Side-chain swaps in a minibinder against an Anaeramoeba lipid-recognition protein

The target was the MD-2-related lipid-recognition domain-containing protein from Anaeramoeba flamelloides.

Target sequence: MFRLFLISLILVSSVFSQEWEICDKTIDYELTLQNVTISPDPPRVGRDVTIKLEGELIKIVDGGSVNILIKYDGATIYNRESELCSDPDDFPCPHPQGKVKFHKSLQIPSFAPAGTYSGQISITDQDNDAPIICFKYDMPVVN

Starting binder sequence: GNFSEKDPGAERFAREMARGLREYLKRKGFEVMEEEDMVREILKNLDAYAALIYALLPYRPPHQ

Modelled complex:
């Protein structure tokens, strides 16, 4: 009885896109990540997806690097680094201490494979390469 | 080749993308390479093809 109830709760939880986590919880990141959402859940091939992040910076940030790693069925299909401040609409620099909100909408092309994509976003401060944030996510994409 | 032995997920990605991309291009009226040839080309440049999915292509430039 109790085990069947717990299994049901786990299955219900897997319907929500709450599949993000901090890479290393022992690190004092400069960004306290509060939420990551992907809408719709799940995203559909050929349709729009919106990604939102919310958090709190404990210090001013005026430069750094962003690494985006994407996997499909466990295989790395994308791994590129870019400058944190290259697009002020994404991340305006200098960014003061305090609240951070980011959102971006993309269209998933019709030729994209359906399946489970997973990824990691890692951001480092130009100041001694200090870690700003690192989080992992799972994103199933359906037809 | 031996790419399937090392990265079976990469091979699945490339094959599924090749099938979808071939169908897309055929509908647009293009002649397309065979599936196996396209799989090989995608595997050579996985990050470039993955970037197409995430609309990481240049949104620019207004003067071209």

All structures and binding effects here are model predictions, and experiments might show something different.

The first design combined F13L and A50N, and was expected to be a much weaker binder than the start. In the binder, F13 on helix 1 had packed against the target's Y72, I77 and P113, and A50 on helix 3 against its I77 and Y78. The variant had no reliable placement on the target. Losing an aromatic ring and putting a polar amide against hydrophobic side chains could each have hurt, but their effects could not be separated.

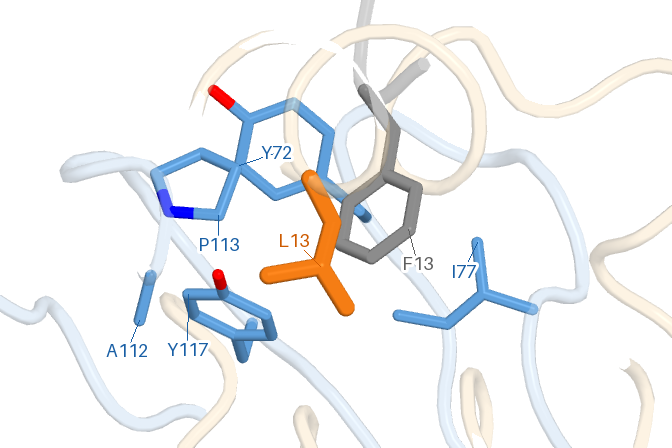
F13L laid onto the earlier pose near target Y72, I77 and P113, with the old side chain gray, the new one orange and target residues blue. These views use one predicted model apiece and draw its polar contacts as dashes; a bond that most other predictions lack is treated as absent in the text.

G9A, again made on the starting design, gave what was expected to be a weaker binder. G9, on helix 1, had only grazed the target's Y72, D73 and A75, yet adding a methyl group left the binding pose uncertain. Glycine may have allowed a close approach or a backbone shape that alanine did not.

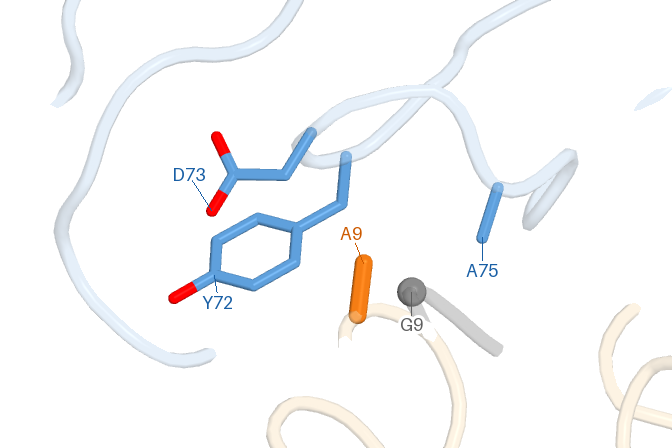
G9A beside target Y72, D73 and A75.

With A50L, the expectation was also a weaker binder. The small alanine had rested against target I77 and Y78, and the leucine variant could not be placed with confidence. Leucine is hydrophobic too, so size was the likelier problem: helix 3 seemed to lie too close to the target strand to fit it.

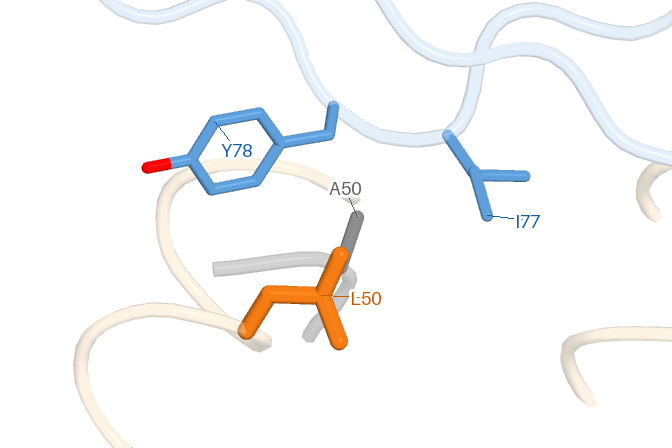
A50L next to target I77 and Y78.

R12V and A55N together were expected to make a weaker binder. R12, on helix 1, had packed against the target's D73 and formed a salt bridge with it, while A55, in the loop after helix 3, had only brushed target L106. No dependable pose emerged. Valine cannot pair with an aspartate, which offered one explanation, though the asparagine may have contributed.

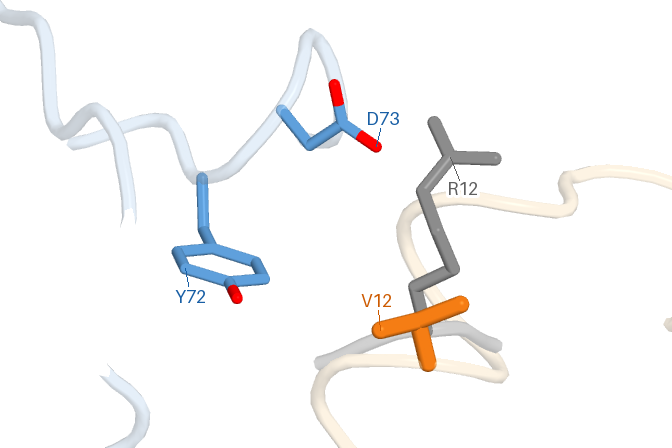
R12V near target Y72 and D73.

The design carrying F3Y was expected to be a stronger binder, and became the incumbent. Position 3 lay in the binder's N-terminal loop and made no consistent contact with the target as either phenylalanine or tyrosine. The contacts did not explain the gain.

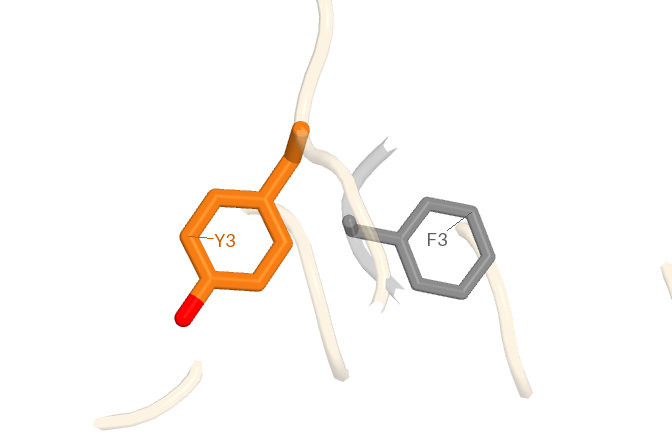
F3Y, with the old binder laid onto the new pose and no target residue close enough to draw.

Adding F13Y and G20R to this incumbent produced what was expected to be a much weaker binder. F13 had nestled among the target's Y72, I77, P113 and Y117, and G20, further along helix 1, had just reached target F111. The variant had no convincing pose. A hydroxyl might have been hard to bury among those side chains, and a long, charged arginine might have crowded F111; neither swap was tested alone.

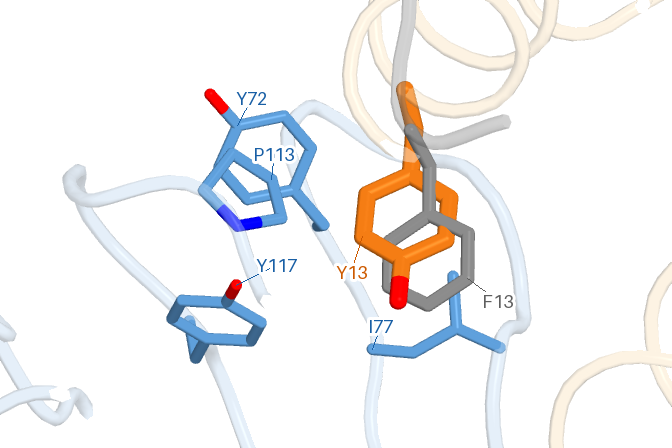
F13Y among target Y72, I77, P113 and Y117.

L57P was expected to yield a much stronger binder, and was carried forward along with Y3. L57, in the loop after helix 3, had made no lasting contact with the target, whereas P57 formed a hydrogen bond from its backbone to target Y78. Proline restricts the backbone and has no amide hydrogen to donate, so it plausibly held the loop with its carbonyl placed to accept that bond. The gain came even though the binder's Y54 lost its packing against target I70.

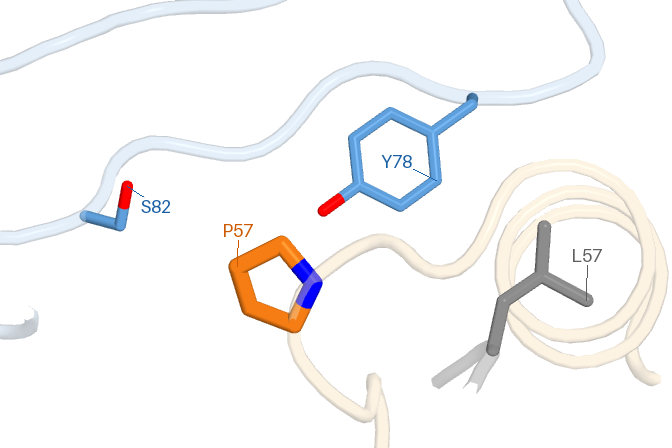
L57P near target Y78 and S82, with the old binder laid onto the new pose.

The pairing of I53F and P57E was expected to be a much weaker binder than the new incumbent. I53, on helix 3, had packed against the target's P109 and A112, and P57 had supplied the hydrogen bond to Y78. After the swaps, the complex could not be modelled confidently. Giving up the proline probably loosened the loop, and phenylalanine may also have been too bulky at 53.

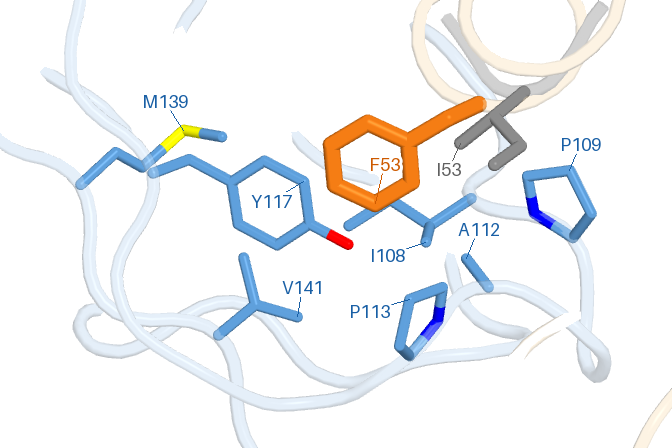
I53F near target P109, A112 and neighboring residues.

L46V was expected to leave binding about the same, and the incumbent kept its leucine. Both side chains packed against target I77 from helix 3, suggesting that a smaller aliphatic group was enough for this contact.

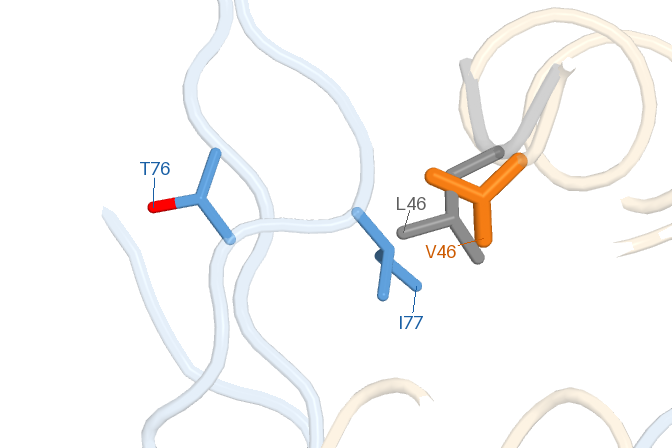
L46V beside target T76 and I77.

For M17Y with L21E, the expectation was a much weaker binder. On helix 1, Y17 still met the target's F111 and P113 as methionine had, and E21 still met F111 as leucine had. Elsewhere, the binder's L52 lost its contact with F111, while its Y54 picked up target I70 and its L56 target I68. Touching the same residues was evidently not enough. A carboxylate is a poor partner for a phenyl face, and a rigid tyrosine may have fitted less well than flexible methionine.

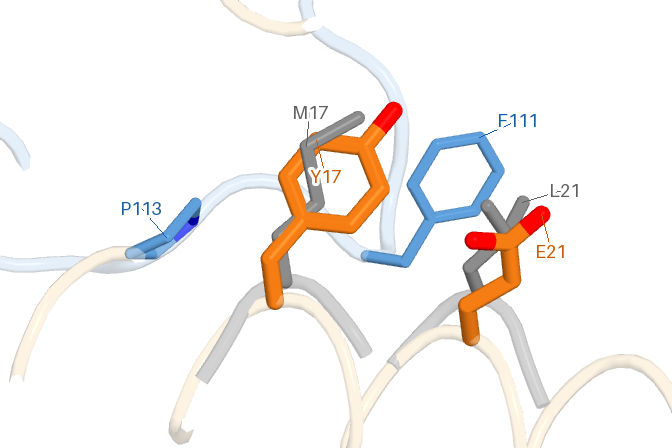
M17Y and L21E against target F111 and P113.

L46F was expected to give a weaker binder. The phenylalanine still packed against target I77, but the binder shifted. Its D47 lost both the backbone-to-backbone hydrogen bond with I77 and its packing against Y78, and its F13 lost touch with target Y117. New contacts from binder Y54 to target Y78 and from binder L56 to target P109 did not compensate. Since valine had been tolerated here, the larger ring probably pushed helix 3 out of place.

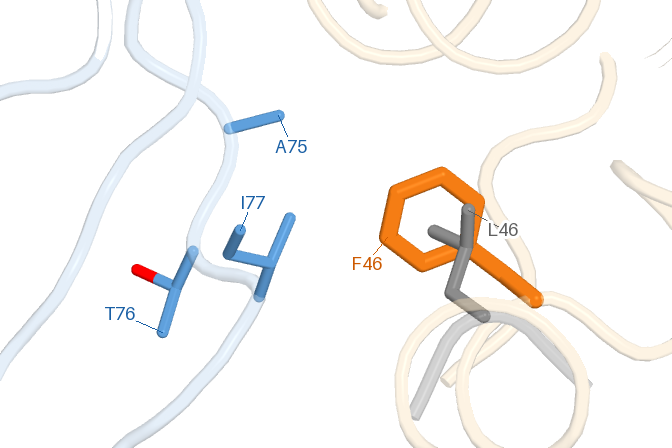
L46F near target A75, T76 and I77, with the old binder laid onto the new pose.

On its own, M17W was expected to make a much weaker binder. Methionine had lain against the target's F111 and P113, and with tryptophan there was no trustworthy pose. Along with the earlier tyrosine design, this suggested that the site had little room for a broad, rigid ring.

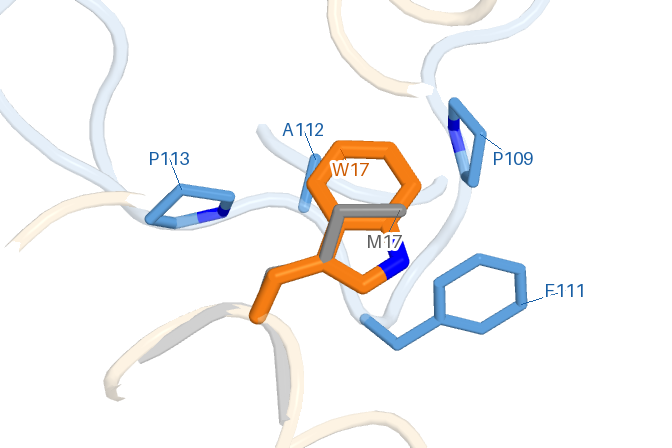
M17W beside target P109, F111, A112 and P113.

A much weaker binder was expected from G9L. Where glycine had only skimmed the target's Y72, D73 and A75, leucine packed against G74 and A75. The binder's N-terminal loop also changed partners: D7 lost its contact with target A75, and Y3 gained a hydrogen bond to the backbone of target N79. As with alanine, adding a side chain at 9 seemed to disturb a close fit, and the new contacts did not make up for it.

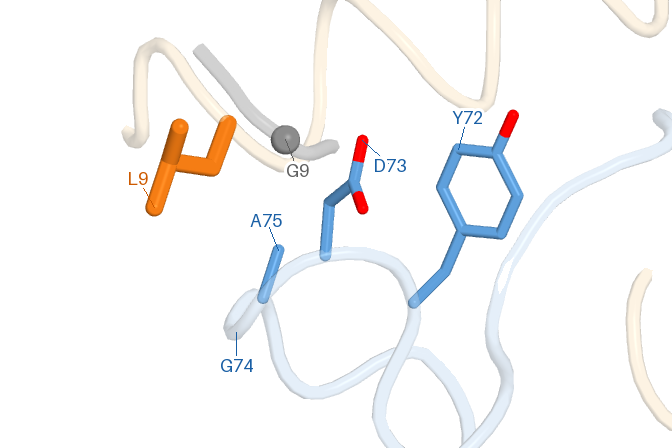
G9L beside target Y72, D73, G74 and A75.

The design with E16A and Y54F was expected to be a stronger binder, and took over as the incumbent with both swaps. On helix 1, A16 kept the contact that glutamate had made with target P113. On helix 3, Y54 had packed against the target's I108, Y117 and M139, while F54 packed against I70, Y117 and M139. The binder's L56 also gained target I68, though its F13 lost Y117. Both swaps removed polar groups from beside largely nonpolar surfaces, which may have made burial cheaper, but neither could be credited alone.

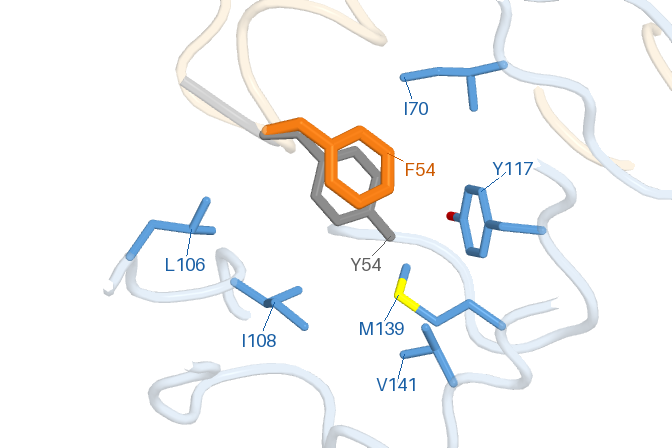
Y54F among target I70, I108, Y117 and M139.

G9A combined with I53A was expected to be a weaker binder than that incumbent. A9 packed against target D73, which glycine had only grazed, and A53 still reached target A112, as isoleucine had. The binder's F13 regained Y117, while its L56 lost I68. G9A had already been unfavorable alone in the starting design, so this result did not show whether the smaller residue at 53 added a cost.

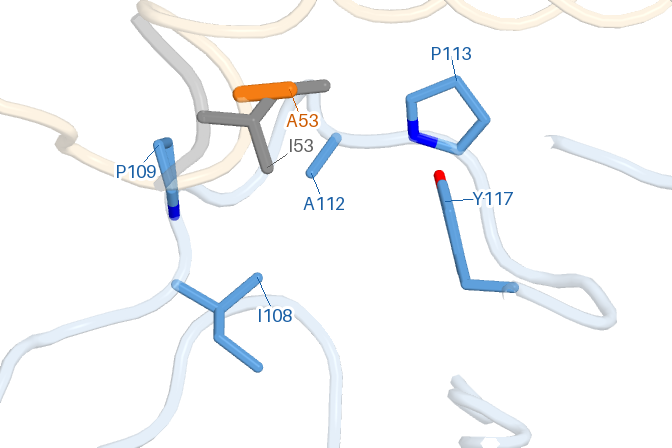
I53A near target P109, A112 and P113.

M17L and I53A were together expected to give a weaker binder. L17 kept methionine's contacts with target F111 and P113, and A53 kept the contact with A112. The losses lay elsewhere on helix 3: the binder's D47 gave up its backbone hydrogen bond with target I77, and its F54 left I70 and M139, although F13 on helix 1 regained Y117. A smaller residue at 53 or a branched one at 17 may have changed how the helices sat.

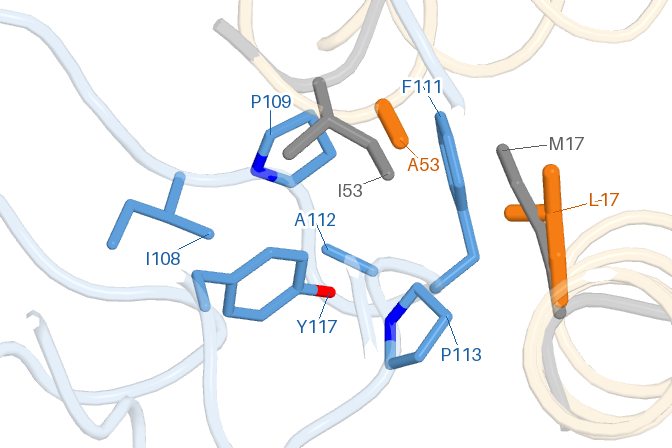
I53A and M17L near target P109, F111, A112 and P113.

With D7N and D47E, expected binding was essentially unchanged, and neither swap was kept. In the N-terminal loop, N7 only brushed target A75, against which aspartate had packed. On helix 3, E47 preserved the backbone hydrogen bond with target I77, the packing against Y78 and R80, and the salt bridge with R80, and it added a hydrogen bond to the backbone of N79. Either acid seemed able to serve at 47, though small opposing effects of the swaps could have cancelled.

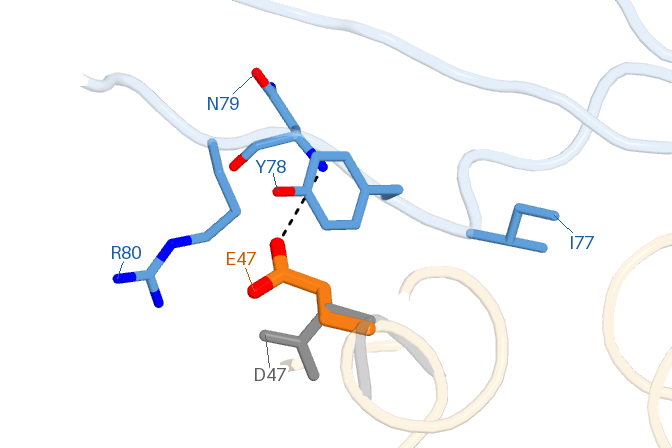
D47E beside target I77, Y78, N79 and R80.

F13N was expected to produce a much weaker binder. The phenyl ring had packed against the target's Y72, I77 and P113, and replacing it with a small polar amide left no credible pose. Made alone, this swap showed that position 13 mattered in its own right, most likely because it filled a hydrophobic site.

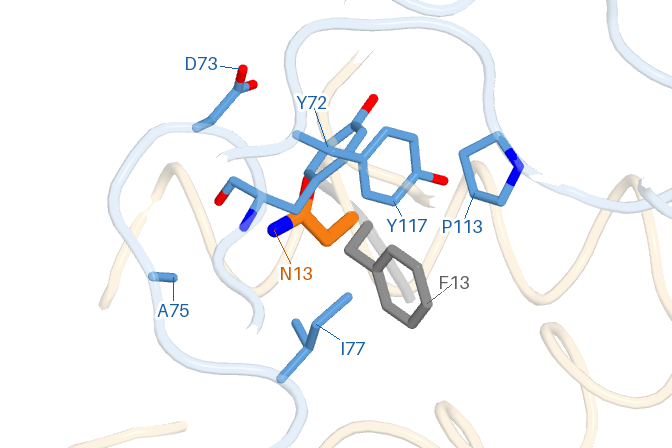
F13N laid onto the earlier pose near target Y72, I77, P113 and Y117.

The best design overall carried F3Y, E16A, Y54F and L57P. It was expected to be a much stronger binder than the start, and its interface was modelled with confidence.

Final binder sequence: GNYSEKDPGAERFARAMARGLREYLKRKGFEVMEEEDMVREILKNLDAYAALIFALPPYRPPHQ

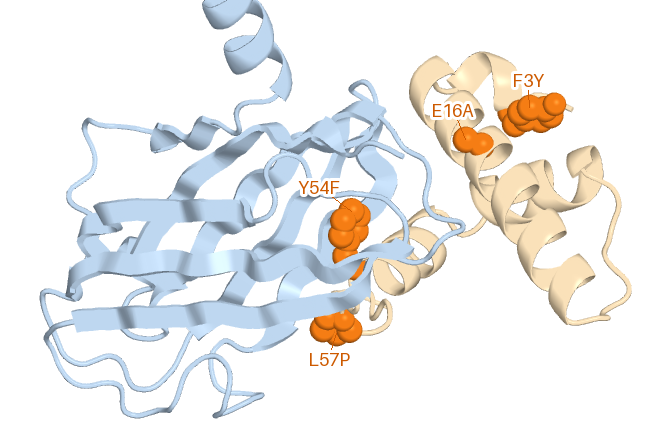
The whole final complex, with the target pale blue, the binder pale orange and the side chains that differ from the start as orange spheres.

The predictions favored a closely fitted, mostly hydrophobic binder face. On helix 1, that meant phenylalanine at 13 against the target's Y72, I77 and P113, and methionine at 17 against F111 and P113, with the binder's L21, Y24 and L52 also covering F111. On helix 3, it meant leucine or valine at 46 against target I77, a small alanine at 50 against I77 and Y78, and isoleucine retained at 53 against A112. Phenylalanine at 54, facing the target's I70, Y117 and M139, was favored together with alanine at 16.

Among polar contacts, the favored designs kept the binder's R12 paired with target D73, and an acid at 47 paired with R80 while its backbone bonded to I77. Proline at 57, with its backbone hydrogen bond to target Y78, brought the largest predicted gain, and tyrosine at 3 helped for reasons the contacts did not reveal. The predictions went against any side chain tried in place of G9, aromatic rings at 17 or 46, extra bulk at 50 and a small polar residue at 13. Less certainly, since the swap was never made alone, they also went against a negative charge at 21 facing the target's F111.